# Side-chain chemistry at the interface between a minibinder and a GNAT acetyltransferase

A surface that mixes hydrophobic and charged groups poses a double problem: a binder must cover the nonpolar side chains while making up for any water it strips from the charges beside them. The site studied here, on a GNAT superfamily N-acetyltransferase from Pseudoxanthomonas, was of this kind. It was largely helical, with leucine and methionine lying among arginine, glutamate and aspartate.

The target sequence was: MNLFPALVPRGRVSPPTFPATAGYTVARVSRRDIEVLMALCDLQRDRGRSPAADDRETSAGLLELMEALFDPPLRAWAWIARDGEAAVGYAAATVGFSLLERGYYLRLESLYVDPAHHGRDVEARLLASASATAVQLGCFAVQWQQGAGLPPLQLSGASIGDGRCGMLRLSTPTAS

The starting minibinder, 67 residues long, was: GEEELKSLVSKFLDPQEQNLFKKLVDAVEKREGRELTADEKINLWVRFLKKANPEQYEKFKKEYGLN

Structure prediction before any mutation:
């Protein structure tokens, strides 16, 4: 479902595309994926904390998570990368509005890949899927804040501005 | 009651959804520091069904005469 049907991004760099690589797929999360998504979020959180630090079960926020991801107006978007059936990473994003650019942008909030799968372009594949969604939503860019919540993203076509903000400007889709 | 909840869970949720609902109940009980009553669990179940499986939620509303 396109939350922003009246907006089509204007001429920017096309979302990154990937050569076909056997084994890895990326898809927008569905309701059937929610438990896997939560498990991946928990893995990311635990990597940044002591393994024994937090016994609190985050499933108490499940209804809010499903509302944000699936009930219009959507407040969050997420994608899961899989190696065959095994979930190996995810990305999560929100949408903001830039008064300066007078346009919507997709803000990448989280990006996590299982360390066993690093170095295999999984992060770039996740970003490519997020970028494609951003185009469908009418966003002019994908933006992120580099820091503890996101790994350094080294992507063709991306720029890093002052304050460690990354940006990938998006192309307008060609031909109707 | 608990029997009503058990019937609703088995009738309207598939096994994956049933497991997820159980995890939701457990997490809410841990957060609240107490067990939920059967009526509280039924209320939570209705909210869960609406989010997790809108198609089954509509069938539930129709069968139980809800709008």

Initially, binder Leu20 and Leu24 on helix 2 and Phe48 on helix 3 covered a hydrophobic patch formed by target Leu62, Leu63 and Met66. Binder Asp14, Gln16 and Glu17 engaged target Arg32, while binder Lys23 and Lys51 paired with target Glu35 and Asp71, respectively.

All structures and changes in binding described here were predicted, not measured. Each candidate was made from the current lead, the best design up to that point, and compared with it.

## 1. Positions 14, 44 and 51

Introduced into the starting design, Asp14 to Glu, Leu44 to Ile and Lys51 to Glu produced a large predicted loss in binding and were discarded. Binder Lys51 had formed a salt bridge with target Asp71, so the charge reversal may have replaced attraction with repulsion. No reliable complex was obtained, however, and effects at the loop position 14 or the marginal contact at position 44 could not be excluded.

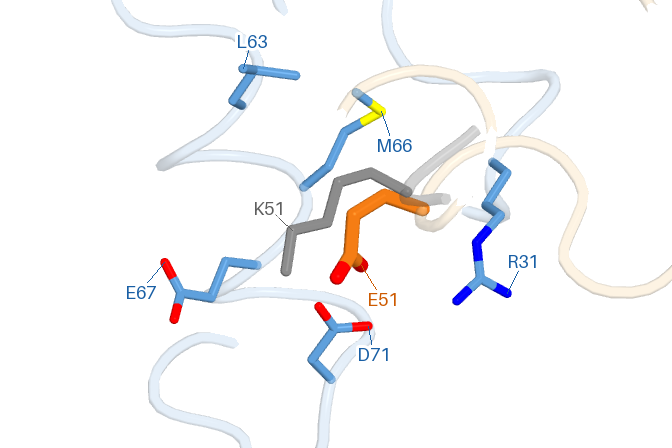
Lys51 to Glu, overlaid on the earlier pose near target Met66, Glu67 and Asp71, with the old side chain gray, the new one orange and target residues blue. Only one of the repeated predictions is pictured each time, with dashes for its possible hydrogen bonds; the text counts only contacts that most of the models share.

## 2. Position 27

Ala27 to Gly was predicted to benefit binding, and this candidate became the current lead. The alanine, on helix 2, had rested against target Glu57, Ser59 and Ala60, whereas glycine only grazed Ser59 and Ala60. Elsewhere, binder Asn19 gained a hydrogen bond to target Glu35, and binder Leu20 lost contact with that glutamate. Removing the methyl group may have let the helix settle differently, outweighing the usual cost of glycine in a helix.

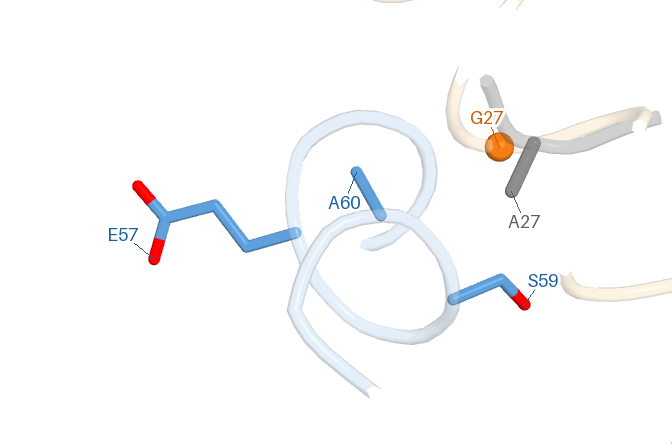
Ala27 to Gly beside target Glu57, Ser59 and Ala60.

## 3. Positions 14, 48 and 51

Were Asp14 to Gln, Phe48 to Met and Lys51 to Asp made together, recognition was expected to deteriorate sharply, so the lead stood. The candidate could not be placed with confidence. It lacked the charges that had paired with target Arg32 and Asp71 from positions 14 and 51, as well as the ring covering the hydrophobic patch, and any of these losses could have mattered.

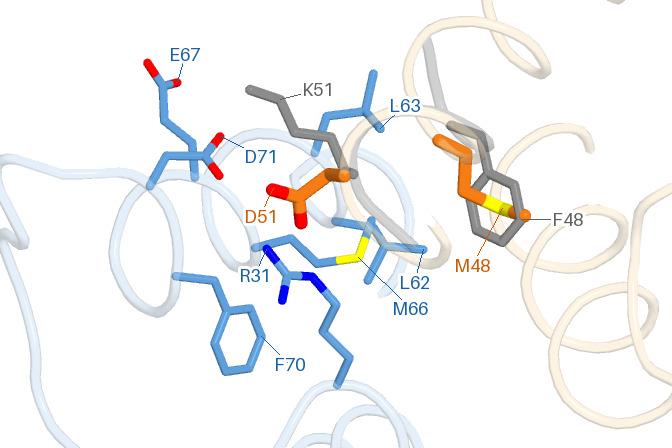
Lys51 to Asp and Phe48 to Met, overlaid on the earlier pose near target Leu62, Leu63, Met66 and Asp71.

## 4. Positions 14 and 20

In the current lead, Asp14 to Leu and Leu20 to Phe caused a large computed loss in binding and were not kept. Leucine could not reproduce the aspartate's salt bridge to target Arg32, and phenylalanine may have been too bulky where binder Leu20 had met target Leu62. Without a dependable model of the complex, neither explanation could be preferred.

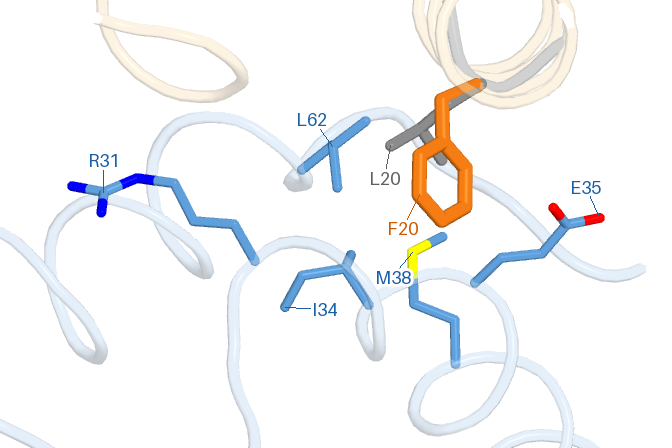
Leu20 to Phe among target Ile34, Glu35, Met38 and Leu62.

## 5. Positions 23 and 51

Lys23 to Met with Lys51 to Leu was modelled as beneficial for binding, and both changes were carried forward. The lysines' salt bridges gave way to packing: binder Met23 lay against target Glu35, and binder Leu51 against target Leu63, Met66, Glu67 and Asp71. The backbone hydrogen bond from position 51 to target Arg31 persisted, and binder Lys30 gained contact with target Glu57.

Burying a lysine carries a desolvation cost that a salt bridge does not always repay, which may explain the gain. The contribution of each change was not separated.

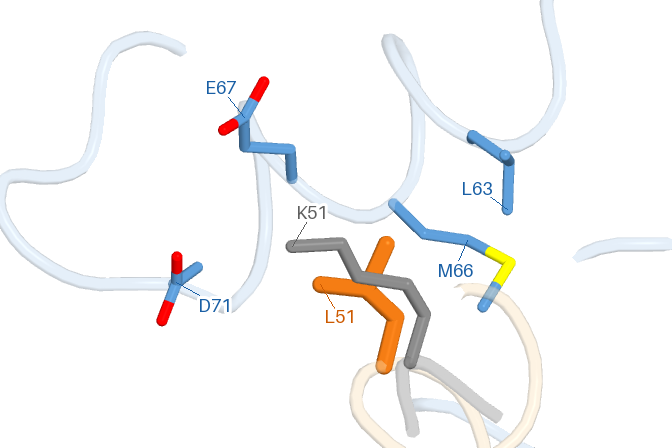
Lys51 to Leu beside target Leu63, Met66, Glu67 and Asp71.

## 6. Positions 19, 48 and 54

With Asn19 to Tyr, Phe48 to Val and Pro54 to Gln, recognition was predicted to deteriorate greatly, and the candidate was dropped. In the lead, binder Asn19 had hydrogen-bonded to target Glu35, Phe48 had covered target Leu63 and Met66, and Pro54 on helix 4 had met target Arg31. Valine may have been too short to replace the ring, but no credible bound arrangement emerged to show this.

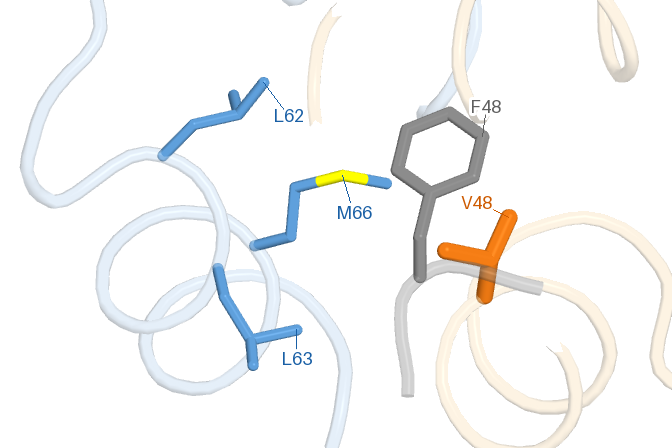
Phe48 to Val facing target Leu62, Leu63 and Met66.

## 7. Positions 30, 51 and 52

Introducing Lys30 to Gln, Leu51 to Phe and Ala52 to Thr gave a large predicted loss in binding, leaving the lead unchanged. Binder Lys30 had touched target Glu57, while Leu51 and, more faintly, Ala52 had met target Met66. Enlarging these neighbours on helix 3 might have crowded the interface, although the candidate's placement was too uncertain to tell.

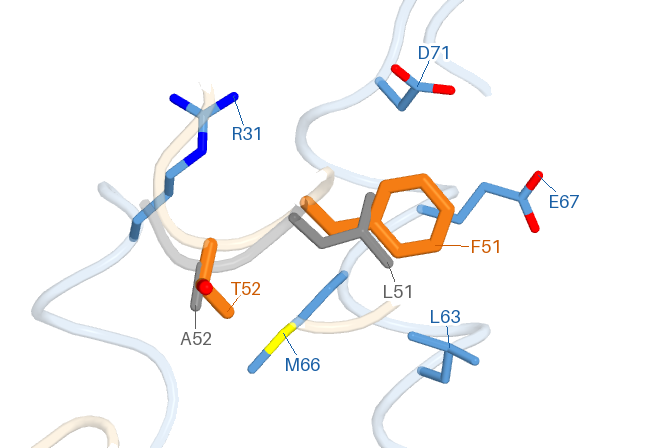
Leu51 to Phe and Ala52 to Thr near target Arg31, Met66 and Asp71.

## 8. Positions 31 and 51

Binder Arg31 to Gln with Leu51 to Arg was computed to be strongly detrimental to binding and was rejected. Gln31 preserved the contact with target Ala60. Arg51 restored a salt bridge to target Asp71 and still met Met66, but no longer packed against Leu63 or Glu67. This suggested that the ion pair was a poor trade for leucine's fit, though the change at position 31 may also have contributed.

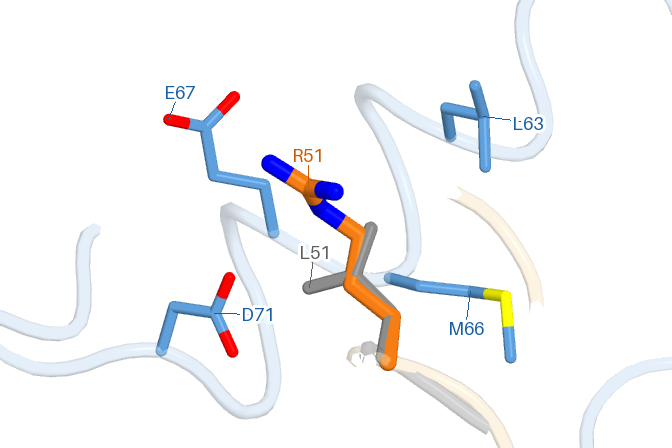
Leu51 to Arg beside target Leu63, Met66, Glu67 and Asp71.

## 9. Positions 19, 28 and 50

Were Asn19 to Lys, Val28 to Leu and Lys50 to Arg made, recognition was expected to improve, and this candidate became the current lead. Binder Lys19 replaced a hydrogen bond to target Glu35 with packing and a salt bridge. Leu28 rested on target Ala60, which valine had scarcely reached, and Arg50 paired with target Asp71, whereas lysine had made no lasting contact. Greater reach plausibly helped, but no single change could be credited.

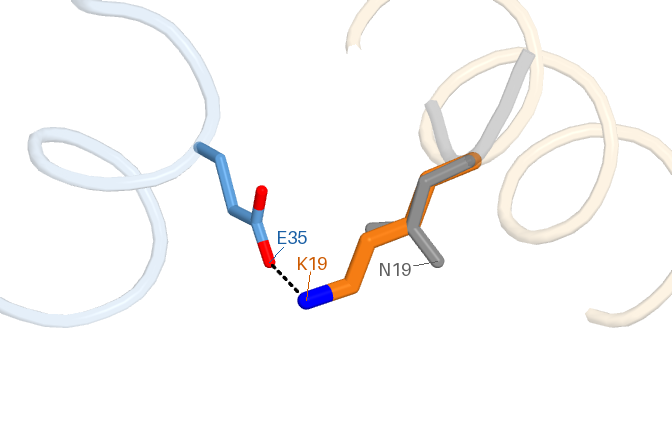
Asn19 to Lys beside target Glu35.

## 10. Positions 17, 20 and 47

Placed in the current lead, Glu17 to Gln, Leu20 to Ile and Arg47 to Gly produced a large modelled loss in binding and were set aside. Gln17 no longer held target Arg32, and binder Gln16 lost packing and a hydrogen bond to the same arginine, suggesting an interdependent network. Ile20 lost leucine's contact with target Ile34, and Gly47 left little contact with target Leu63.

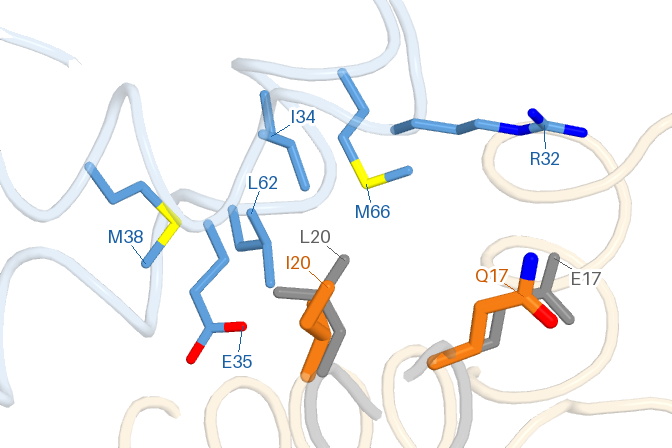
Leu20 to Ile and Glu17 to Gln near target Arg32, Ile34, Glu35 and Leu62.

## 11. Positions 20, 52 and 54

Leu20 to Pro, Ala52 to Asp and Pro54 to Trp were together predicted to be highly detrimental to binding and were not adopted. No trustworthy complex resulted. Proline may have distorted helix 2 where leucine had met target Ile34, Glu35 and Leu62, while the other changes introduced charge near target Met66 and bulk near target Arg31.

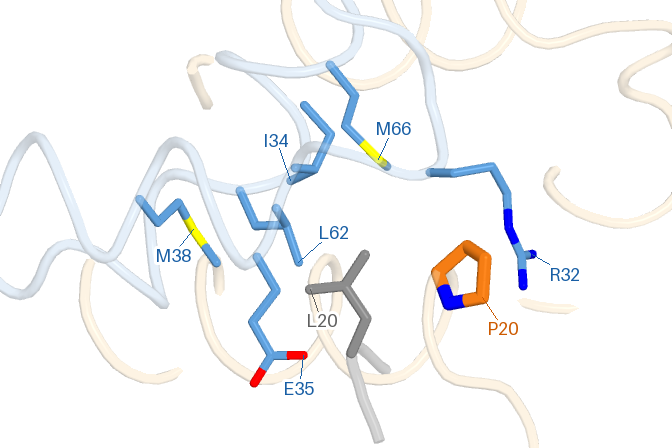
Leu20 to Pro, overlaid on the earlier pose near target Ile34, Glu35 and Leu62.

## 12. Positions 23 and 51

With Met23 to Asn and Leu51 to Tyr, recognition was expected to deteriorate severely, and the lead was retained. The shorter Asn23 only brushed target Glu35 and Ser59, so the loss of methionine's packing was a possible cause. Tyr51 contacted the same target residues as leucine, and any penalty there was not evident from the contacts.

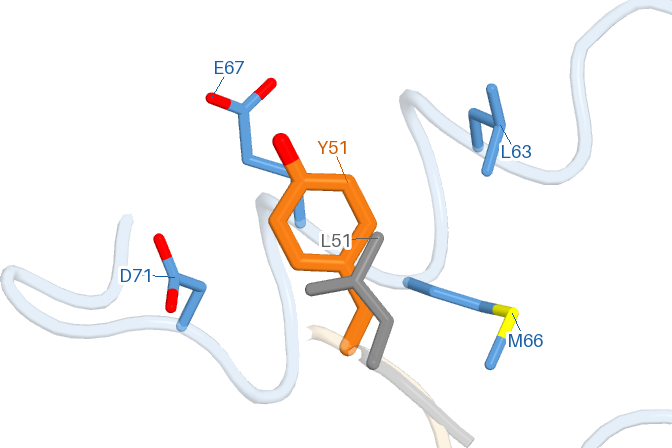
Leu51 to Tyr beside target Leu63, Met66, Glu67 and Asp71.

## 13. Position 47

Introduced alone, Arg47 to Trp produced a predicted loss in binding and was not kept. Both side chains lay against target Leu63 from binder helix 3, so the contacts did not explain the difference. A hydrophobic neighbour was evidently not enough to favor a large aromatic residue.

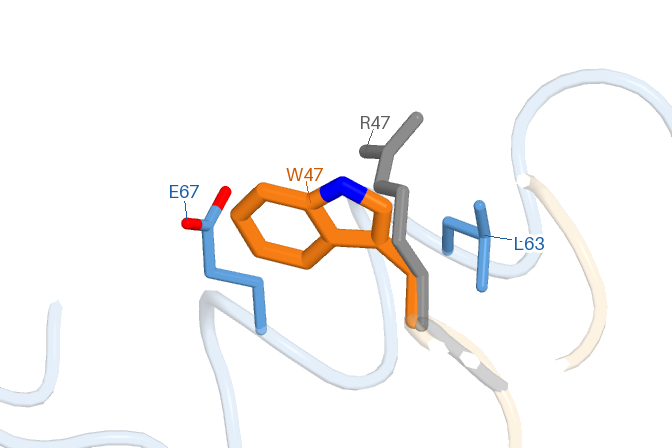
Arg47 to Trp near target Leu63 and Glu67.

## 14. Positions 19 and 23

Lys19 to Ser with Met23 to Lys was computed to be detrimental to binding, and the lead stood. The salt bridge to target Glu35 effectively moved from binder position 19 to 23, while the packing from Lys19 and Met23 was lost. The glutamate thus appeared better served by an ion pair accompanied by close packing.

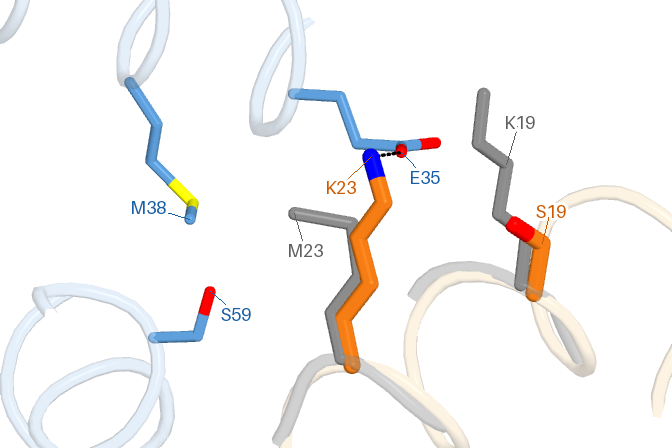
Met23 to Lys and Lys19 to Ser near target Glu35, Met38 and Ser59.

## 15. Position 27

Were Gly27 to Tyr made, recognition was predicted to deteriorate, so glycine stayed. Tyrosine packed against target Glu57, Ser59 and Ala60, but binder Lys19 and Met23 lost their packing against target Glu35, as did binder Leu28 against target Ala60. As with alanine, a side chain here may have held helix 2 in a less favorable position.

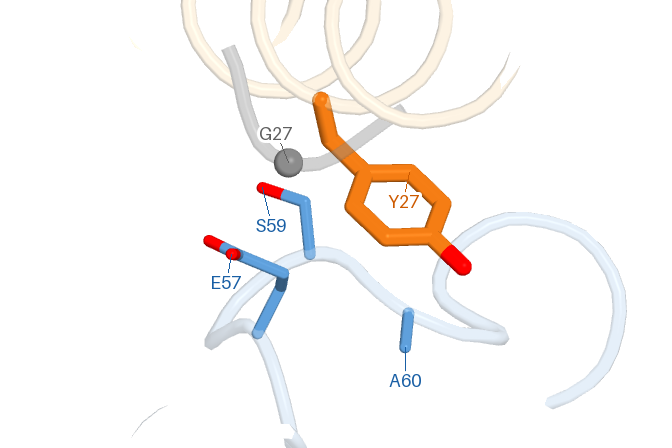
Gly27 to Tyr beside target Glu57, Ser59 and Ala60.

## 16. Positions 24, 31 and 48

In the current lead, Leu24 to Phe, Arg31 to His and Phe48 to Val gave a large computed loss in binding and were discarded. Binder Leu24 and Phe48 had shared the hydrophobic patch, and binder Arg31 had touched target Ala60. Redistributing bulk over the patch may have spoiled the fit, but the bound geometry remained unresolved.

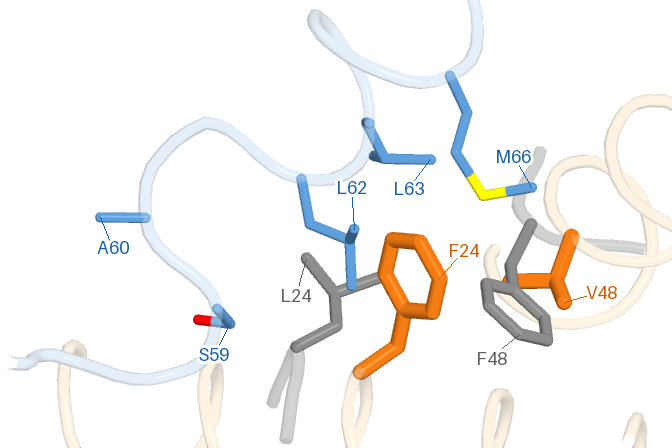
Leu24 to Phe and Phe48 to Val facing target Leu62, Leu63 and Met66.

## 17. Positions 23 and 52

Met23 to Gln with Ala52 to Met was predicted to be strongly detrimental to binding and was rejected. Binder Met52 gained packing against target Met66, and Phe48 against target Leu62. However, Gln23 hardly reached target Glu35, and target Arg32 lost its salt bridge with binder Glu17, along with packing and a hydrogen bond from Gln16. The added hydrophobic contact seemingly failed to repay these losses.

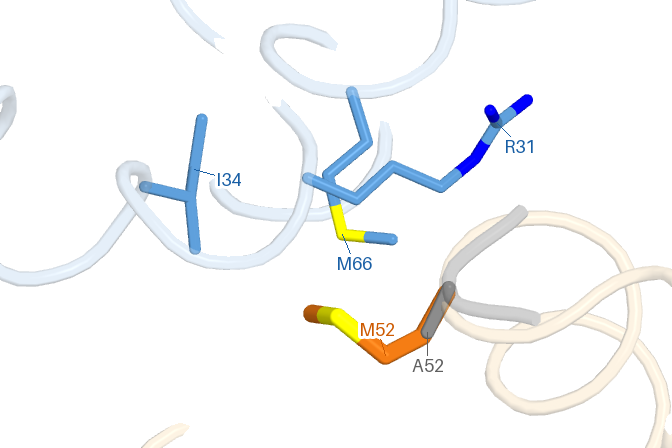
Ala52 to Met near target Arg31, Ile34 and Met66.

## The final design and the preferences of the site

Candidate 9 was the best design overall, with a confidently modelled interface and far better predicted binding than the start. It carried Asn19 to Lys, Lys23 to Met, Ala27 to Gly, Val28 to Leu, Lys50 to Arg and Lys51 to Leu.

Its sequence was: GEEELKSLVSKFLDPQEQKLFKMLVDGLEKREGRELTADEKINLWVRFLRLANPEQYEKFKKEYGLN

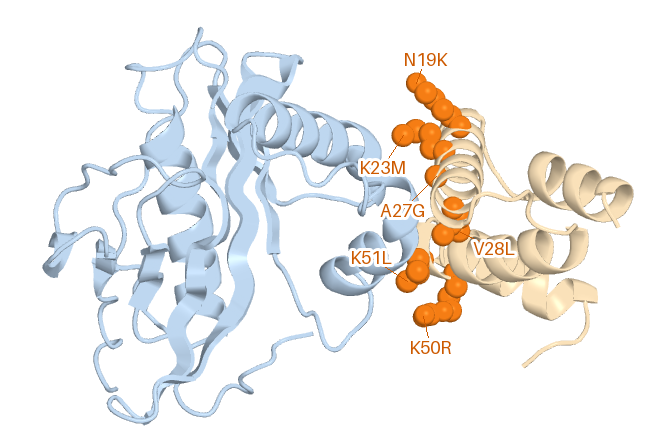
The final complex, with the target pale blue, the binder pale orange and side chains that differ from the start shown as orange spheres.

The predictions favored a hydrophobic centre of binder Leu20, Leu24, Phe48 and Leu51 over target Leu62, Leu63 and Met66. Around it, they favored acidic and hydrogen-bonding residues (binder Asp14, Gln16 and Glu17) at target Arg32, a long cation and a nonpolar neighbour (Lys19 and Met23) at target Glu35, and Arg50 at target Asp71. Near target Ala60, the preferred design combined glycine at binder position 27 with leucine at 28.

Only positions 27 and 47 were varied alone, and there the predictions argued against alanine or tyrosine in place of Gly27 and against tryptophan in place of Arg47. More tentatively, the combined changes argued against neutralizing the binder's acids at 14 and 17, reshaping Leu20, Leu24 or Phe48, placing polar residues at 23, putting charged or aromatic residues at 51, and enlarging Ala52.